# A Nanobody Against an Hpt Domain-Containing Protein: Reviewing the Interface

The target is an Hpt domain-containing protein from Lachnospiraceae; the binder is a nanobody.

Target sequence: MGVFIDKLEAYGADTEVGLARFAGDEGLYERCFYMLIDDENFATLQEAVAAKKYDEAFSAAHALKGVVGNLELAPLYQAVSVAVESLRASKLDNIEAEVAKVAEEYEKIKAL

Starting binder, the first reference: QVQLVEYGGGSVQAGGYLRLSCVASGSTSSILLMGWYRQAPGKERELVASITSRGITAYADSVKGRFTISRDNAKNTVYLQMNSLKPEDTAVYYCAALALDGIIVLYWGQGTQVTVSS

This is the structural model for those sequences.
């Protein structure tokens, strides 16, 4: 088990499921992680919520949810999913707090 | 669905060269990365080289400087140029493609034998 997988496990990722998706190839998992983790979607989500552009916020959050789900990044996936469902339902009372939680989890992912 | 077919395997003497090709068909627009893995008898399958859709390459330490991966996007084909071959390079070489079409799926070819004799 390599350093990357150890860091993901410490974060709380579901690395057993993630590794299985990549045929047990830790290096492929790591390369896919860096290919798919993209500041653009997260930055767009933050900016759109701050500007109250909720259609754009939904699109960015939905894209981010897909990426983090495929990488089995469970804590970030959970936080993004909450924001996605609030945006889908136009239940915006707590959206700033929900995106702040996404930001918190995303920063942990960037530190890996 | 993605289908992969390998070409170019064979037998050569040590110090020789071979060029493998892998042609992808099907849902090729979903491919993020293609690469070559190899498996010698009694050993686990290992990465040899990979290349992303943007052209970023990675190599196993054991082949750096000897093998070169490249791609032809118009033909949906990746190549592995194998120079300065050693008996230790003897293995079945498998083409692989990592695709994202809603979910991540890793596709494999049937494999092609490379044999390097001393």
């Amino acid at each position: 088990m390599g350093v990357f997988i150890d860091k993901l496990e410490a974060y709380g990722a579901d690395t057993e499921v993630g590794l299985a998706r990549f045929a047990g190839d830790e290096g492929l998992y790591e390369r896919c992680f860096y290919m798919l983790i993209d500041d653009e979607n997260f930055a767009t989500l933050q900016e759109a919520v701050a500007a109250k552009k909720y259609d754009e916020a939904f699109s960015a959050a939905h894209a981010l949810k897909g990426v983090v789900g495929n990488l089995e990044l469970a804590p970030l996936y959970q936080a993004v999913s909450v924001a996605v469902e609030s945006l889908r339902a136009s239940k915006l009372d707590n959206i700033e707090a929900e995106v702040a939680k996404v930001a918190e989890e995303y920063e942990k992912i960037k530190a890996l | 669905q993605v289908q992969l077919v390998e070409y170019g395997g064979g037998s050569v003497q040590a110090g020789g060269y071979l060029r493998l090709s892998c042609v992808a068909s099907g849902s090729t627009s979903s491919i993020l990365l293609m690469g070559w893995y190899r498996q010698a008898p009694g050993k686990e399958r290992e990465l040899v080289a990979s290349i992303t859709s943007r052209g970023i390459t990675a190599y196993a330490d054991s082949v750096k400087g000897r093998f070169t991966i490249s791609r032809d996007n118009a033909k949906n084909t990746v190549y592995l140029q194998m120079n300065s071959l050693k008996p230790e390079d003897t293995a079945v070489y498998y083409c692989a493609a990592l695709a994202l079409d809603g979910i991540i799926v890793l596709y494999w070819g049937q494999g092609t034998q490379v044999t390097v004799s001393s």

Every structure and every outcome below was computed, and no experiment stands behind any of them.

## The CDR2 edge and the tip of CDR3

The first step made three mutations in the binder: T52->V and T57->I in CDR2, and L100->H in CDR3. The triple variant's predicted affinity for the target decreased sharply, so the reference stayed as it was. In the reference, T52 lay against target M35, L100 covered target L36, and T57 made only marginal contact with target R31. The model found no dependable pose for the variant. One likely factor is L100->H, which set a polar ring where a greasy side chain had met a greasy neighbor.

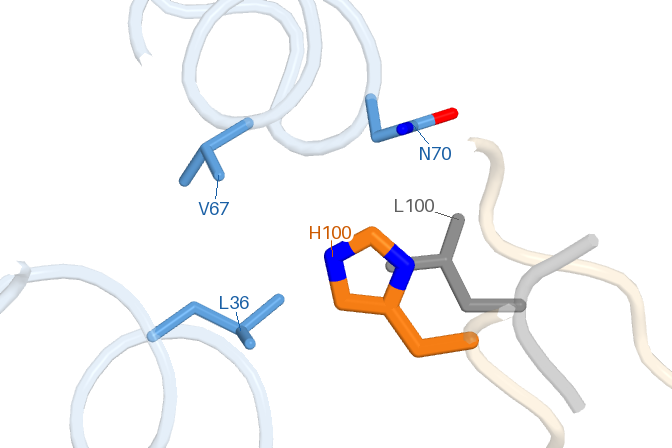
Close-up of L100->H near target L36, V67 and N70, with the old side chain gray, the new one orange and the target's residues blue. Here and below, any dashes link polar atoms that lie close in one sampled model; the text goes by what most predictions agree on, which may be fewer bonds.

The next step stayed within CDR2, with S50->T, I56->T and T57->S. With these mutations, the complex was predicted to form less readily, and the reference was kept. S50 had hydrogen-bonded to target R31, I56 had reached the same arginine through its backbone, and T57 had grazed it. None of these contacts could be placed reliably afterwards. The contacts don't explain the loss: threonine keeps serine's hydroxyl, and the bond at 56 never depended on a side chain.

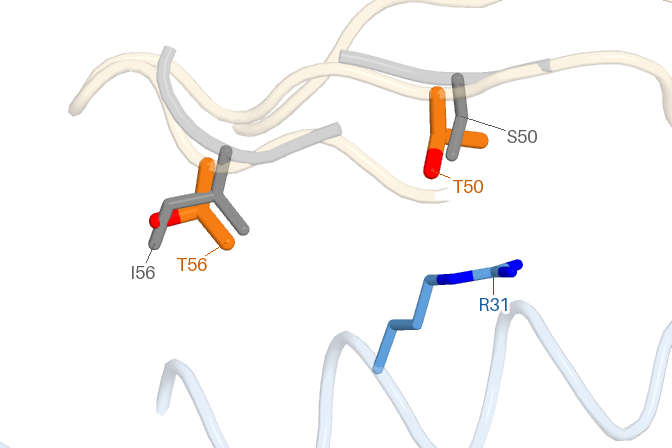
Close-up of S50->T and I56->T beside target R31.

## CDR3 along the target's helices

L33->I in CDR1 was then combined with I103->T and I104->M in CDR3. This variant was expected to bind the target far less tightly than the reference, which therefore stood. Binder L33 had rested on target L28 and M35. I104 had been busier, touching target R21, F22 and N70 and adding a backbone hydrogen bond to N70, while I103 only brushed R21 and N70. No trustworthy pose emerged for the variant. Methionine is longer and more flexible than isoleucine, so it may have filled the space at 104 less well.

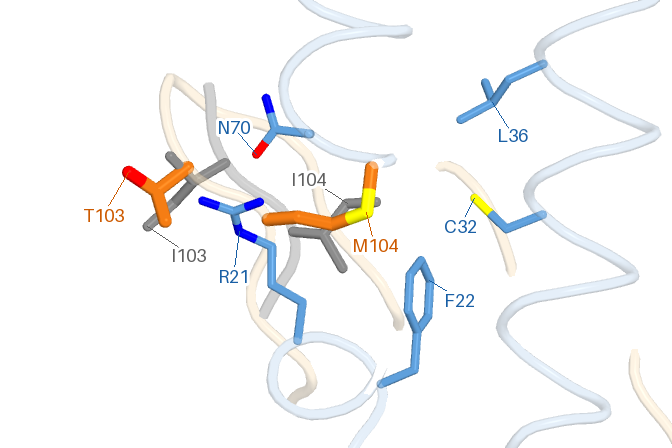
Close-up of I104->M and I103->T, with target R21, F22, C32, L36 and N70.

Another step joined I56->P in CDR2 to G102->M and L106->I in CDR3. Predicted binding was on par with that of the reference, and the mutations were not carried forward. P56 kept the backbone hydrogen bond to target R31, and M102 kept the one to target N70, as expected of bonds that don't use the side chain. I106 moved from target L28 to target F22 and A23, and the unchanged L32 settled against target M35. Isoleucine is as greasy as leucine, which probably helped position 106 trade one nonpolar contact for others.

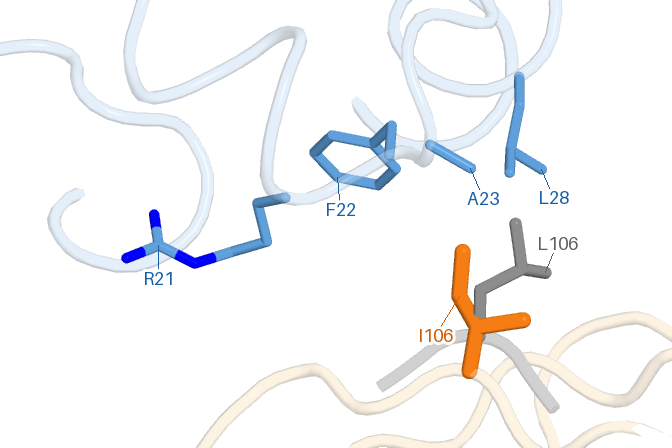
Close-up of L106->I, with target R21, F22, A23 and L28.

## CDR1 beside target M35 and L36

This step changed all three loops: L32->A in CDR1, S50->W in CDR2 and L98->P in CDR3. The prediction was strongly unfavorable, and the reference was retained. L98 had covered target F22, L28 and C32, S50 had hydrogen-bonded to target R31, and L32 had lightly touched target C32, M35 and L36. The variant's pose was too uncertain to read. Alanine and proline are both smaller than leucine, so the nonpolar cover over the helices probably thinned.

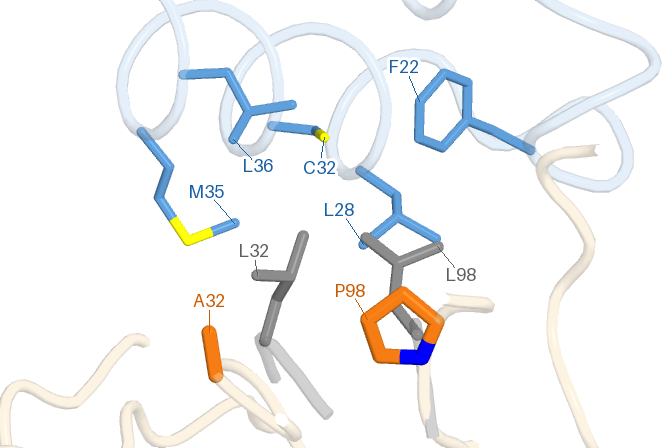
L98->P and L32->A laid onto the earlier design's pose, with target F22, L28, C32, M35 and L36.

L32->Y in CDR1, T57->V in CDR2 and L106->F in CDR3 came next. The takeaway was that predicted binding deteriorated badly, leaving the reference in place. L106 had sat on target L28, while L32 and T57 had made only light contacts, L32 with C32, M35 and L36 and T57 with R31. The modelled interface gave no reliable contacts for the replacements. Tyrosine and phenylalanine are both bulkier than leucine and may have crowded a close fit.

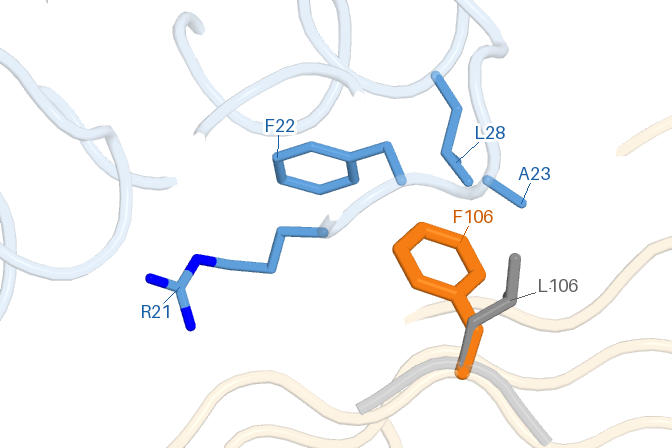
L106->F laid onto the earlier design's pose, with target R21, F22, A23 and L28.

S50->E in CDR2 was tried with I103->N and I104->H in CDR3. The variant's predicted affinity fell steeply, and the reference did not change. On charge alone, glutamate might have suited target R31, the hydrogen-bonding partner of S50. But I104 had lain against target R21, F22 and N70, and histidine brought a polar ring to that partly greasy site, a plausible cost. I103 had made only slight contact with R21 and N70. No firm pose was available to separate these effects.

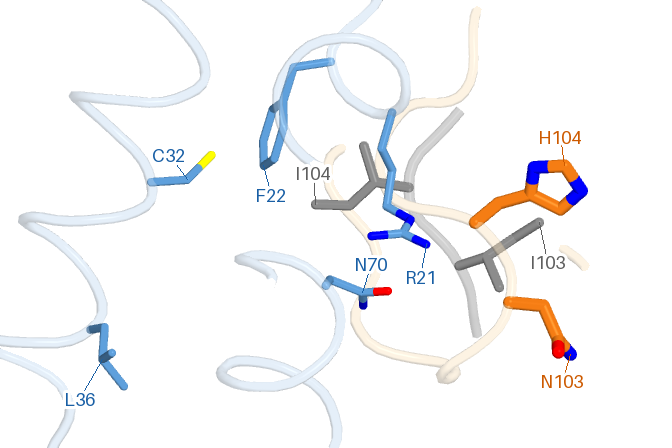
Close-up of I104->H and I103->N, with target R21, F22, C32, L36 and N70.

The following step paired L32->H in CDR1 with T52->V and A58->D in CDR2. The complex was predicted to form much less readily, so nothing was carried forward. A58 had rested on target R31, where an acidic side chain should be welcome in principle. T52 had touched target M35, and L32 had skimmed C32, M35 and L36. Histidine's polarity suits those nonpolar neighbors poorly, which may have contributed, but the model offered no dependable pose to confirm it.

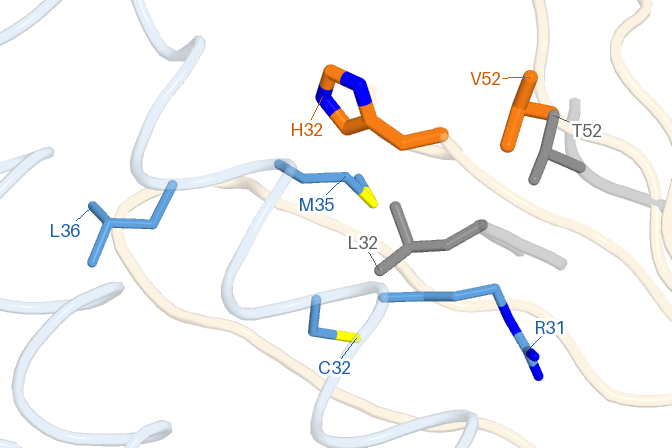
Close-up of L32->H and T52->V, with target R31, C32, M35 and L36.

## Positions 56, 58 and 104

I56->S and A58->D in CDR2 were combined with I104->L in CDR3. This variant was predicted to bind the target more tightly than the reference, and all three mutations were carried forward. S56 kept its backbone hydrogen bond to target R31 and added one from its side chain. D58 still lay against R31, now with a negative charge facing a positive one, a likely help. L104 kept its contacts with target R21, F22 and N70, including the backbone hydrogen bond to N70, and gained C32. The three changes came together, so none can claim the gain.

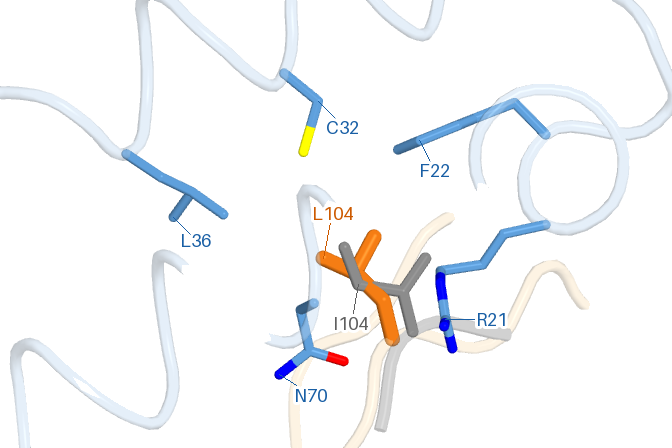
Close-up of I104->L, with target R21, F22, C32, L36 and N70.

With that design as the reference, L32->W in CDR1, D58->F in CDR2 and L100->G in CDR3 were introduced. Predicted binding was far worse than the reference's, and the reference held. L100 had covered target L36, D58 had sat against target R31, and L32 had lightly met C32, M35 and L36. The variant yielded no convincing pose. Glycine has no side chain with which to cover L36, one probable source of the loss.

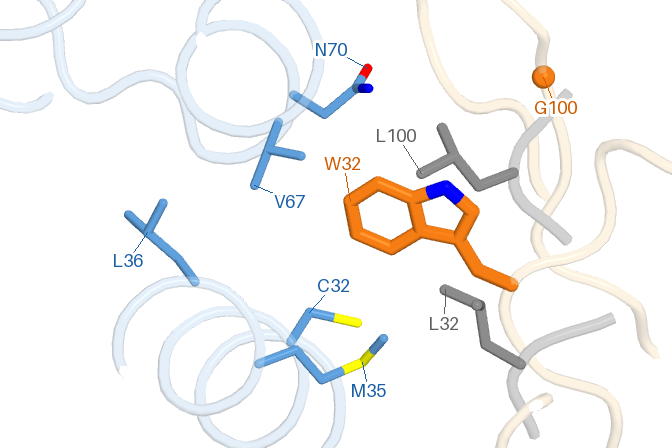
Close-up of L32->W and L100->G, with target C32, M35, L36, V67 and N70.

## CDR3 between target C32 and N70

L32->D in CDR1 was set alongside G102->R and I103->L in CDR3. The forecast was markedly unfavorable, and the mutations were dropped. L32 had touched target C32, M35 and L36 only lightly, yet a charged aspartate among such nonpolar neighbors is a likely penalty. G102 had given target N70 a backbone hydrogen bond, and I103 had barely met the same residue. Neither contact could be confirmed in the variant.

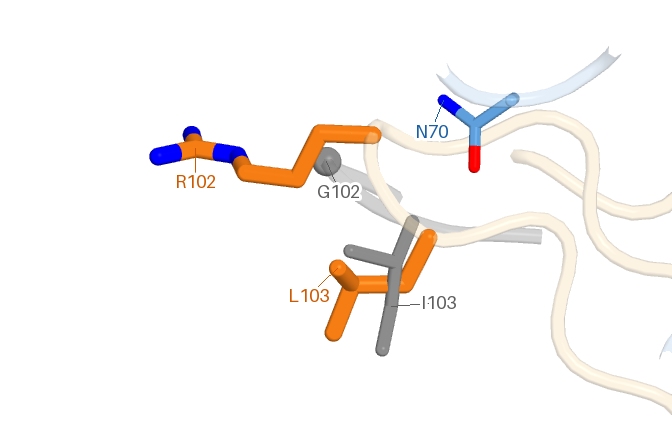
G102->R and I103->L laid onto the earlier design's pose, with target N70.

Three CDR3 leucines changed next: L98->Y, L100->H and L106->M. The takeaway was that predicted binding deteriorated heavily, and the reference was unchanged. Together these leucines had formed much of the greasy cover, L98 over target F22, L28 and C32, L100 over L36, and L106 over L28. No reliable pose replaced it. Tyrosine and histidine both added polarity to that surface, which may have weakened it.

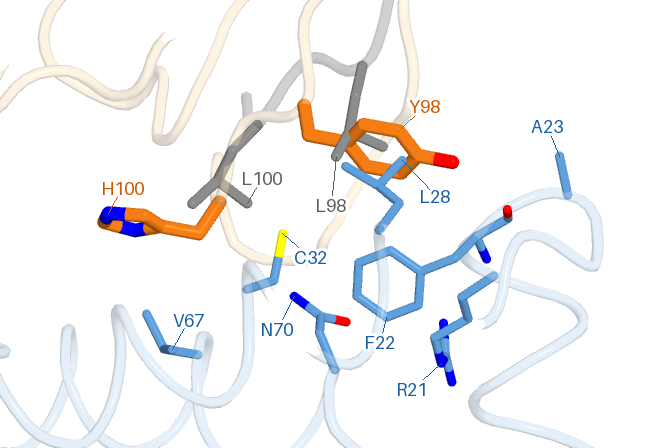
Close-up of L98->Y and L100->H, with target R21, F22, A23, L28, C32, V67 and N70.

## CDR1 and CDR2 around target R31

L33->I in CDR1 was joined by S56->T and D58->F in CDR2. The variant's predicted affinity dropped by a wide margin, so the reference continued. L33 had rested on target L28 and M35, S56 had hydrogen-bonded to target R31 through both backbone and side chain, and D58 had lain against that arginine. The replacements had no dependable placement. Phenylalanine removed the negative charge facing R31, which could account for part of the drop.

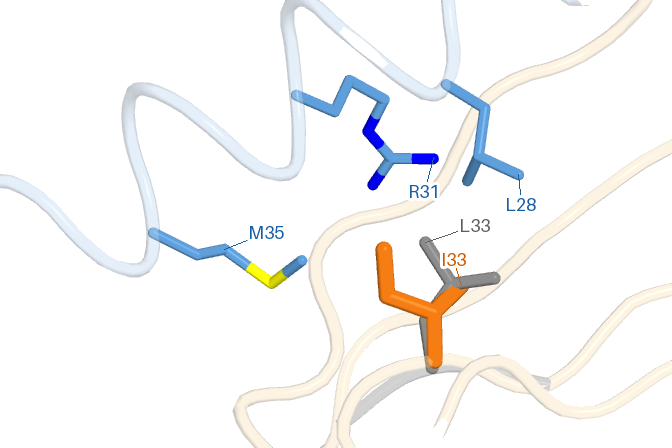
L33->I laid onto the earlier design's pose, with target L28, R31 and M35.

L32->F in CDR1, S50->T in CDR2 and L104->I in CDR3 followed. The complex was predicted to form less readily, and the reference was kept. F32 made fuller contact with target C32, M35 and L36, and T50 preserved the hydrogen bond to target R31. I104 kept R21, F22 and N70, with its backbone bond, but lost C32. Elsewhere, L33 came away from L28, L98 from C32 and L100 from L36. The bulkier F32 may have pushed its neighbors aside, gaining contact locally at their expense.

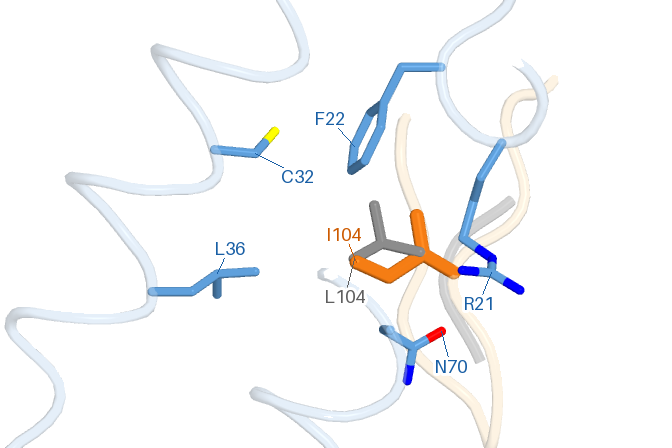
Close-up of L104->I, with target R21, F22, C32, L36 and N70.

A further step held L33->F in CDR1, T57->Q in CDR2 and L100->Y in CDR3. The variant was expected to bind the target far less tightly than the reference, which stayed in place. L33 had covered target L28 and M35, L100 had covered L36, and T57 had only skimmed R31. No pose was firm enough to show what the new side chains did. Phenylalanine is larger than leucine and may not have fitted at position 33.

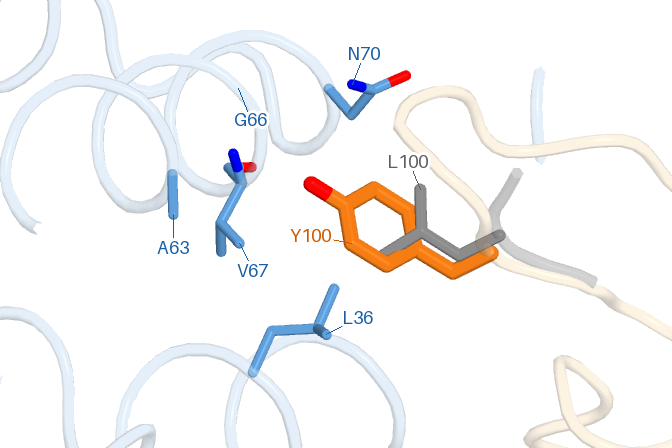
Close-up of L100->Y, with target L36, A63, G66, V67 and N70.

## The CDR3 tip near target L36 and N70

D58->Q in CDR2 was combined with L100->V and G102->A in CDR3. Predicted binding was far worse than that of the reference, and none of the three was kept. Q58 still lay against target R31 and even hydrogen-bonded to it, though without aspartate's charge. The visible damage was in CDR3: position 100 lost its hold on target L36, and position 102 lost its backbone hydrogen bond to target N70. Valine is shorter than leucine and may not have reached L36.

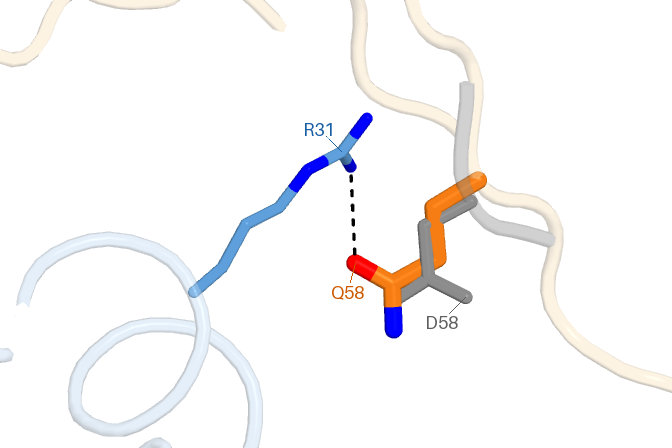
Close-up of D58->Q beside target R31.

R54->K in CDR2 was tested with A99->S and L100->F in CDR3. The prediction was favorable, and the trio became part of the reference. Positions 54 and 99 had no lasting contact with the target before or after. F100 kept target L36 and added V67 and N70, while the unchanged L104 gained L36 and L106 gained F22. Phenylalanine's larger nonpolar surface plausibly explains the wider reach at 100, though the other two mutations were not tested apart from it.

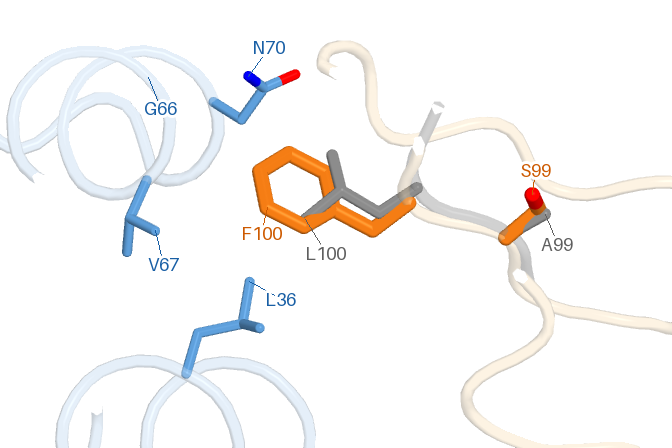
Close-up of L100->F and A99->S, with target L36, G66, V67 and N70.

L32->I in CDR1 was then made with G102->S and I103->R in CDR3. The takeaway was a plain loss in predicted binding, and the reference stood. I32 exchanged target L36 for M35, S102 kept its backbone hydrogen bond to target N70, and R103 touched N70 as faintly as I103 had. Y37 gained contact with target D25, but L98 let go of L28. Isoleucine is as greasy as leucine but shaped differently, which may be why the contact at 32 shifted.

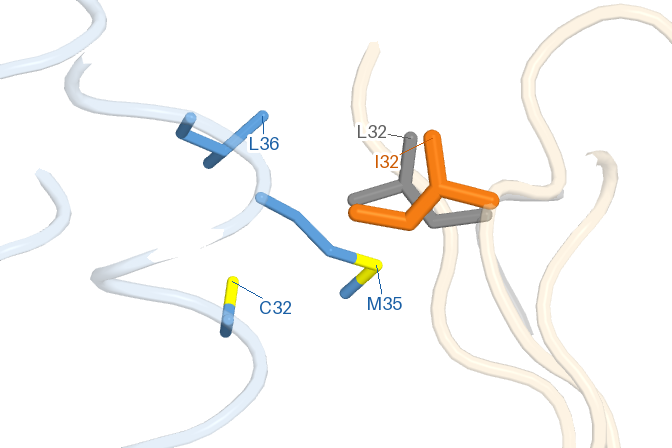
Close-up of L32->I, with target C32, M35 and L36.

## The best design

The overall best was the reference that entered that step. It carried R54->K, I56->S, A58->D, A99->S, L100->F and I104->L, and was predicted to bind far better than the starting design, with moderate confidence in its interface.

Best binder: QVQLVEYGGGSVQAGGYLRLSCVASGSTSSILLMGWYRQAPGKERELVASITSKGSTDYADSVKGRFTISRDNAKNTVYLQMNSLKPEDTAVYYCAALSFDGILVLYWGQGTQVTVSS

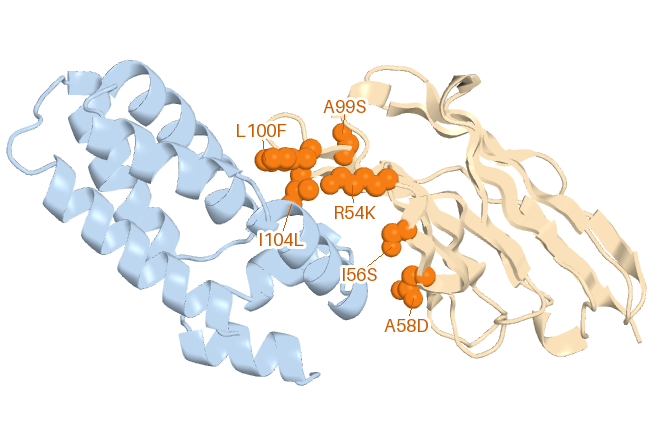
The whole final complex, with the target pale blue, the binder pale orange and the side chains that differ from the start shown as orange spheres.

## What this target wants from a binder

The predictions favor a greasy surface facing target F22, L28, C32, M35 and L36, with polar contacts at its edges. Leucine served best at binder positions 32, 33 and 98; every step that replaced one of them lost ground. Position 106 also favored leucine, though isoleucine was tolerated in one combination. At 104, leucine appeared in a gain, while methionine, histidine and a return to isoleucine all came with losses.

Position 100 wants a nonpolar side chain that covers L36. Phenylalanine looked best, while histidine, glycine, tyrosine and valine all accompanied large losses.

Around target R31, the predictions favor serine at 50 and aspartate at 58, which formed a salt bridge with R31 in the final model. Aspartate did not rescue the step that also changed L32 and T52, and phenylalanine and glutamine at 58 both came with large losses. Serine at 56 is a reasonable choice, but proline held steady there. T52 is best left alone, since valine twice accompanied a large loss.

Glycine at 102 is the safe choice for the backbone hydrogen bond to N70. Methionine was tolerated once, but arginine, alanine and serine came with losses. Y37, hydrogen-bonded to target D25, was never varied.

The main things to avoid are polar or charged groups in the greasy center, and assuming that a bigger side chain there will help. Mutations always came in threes, so these remain leanings for single positions, best checked one change at a time.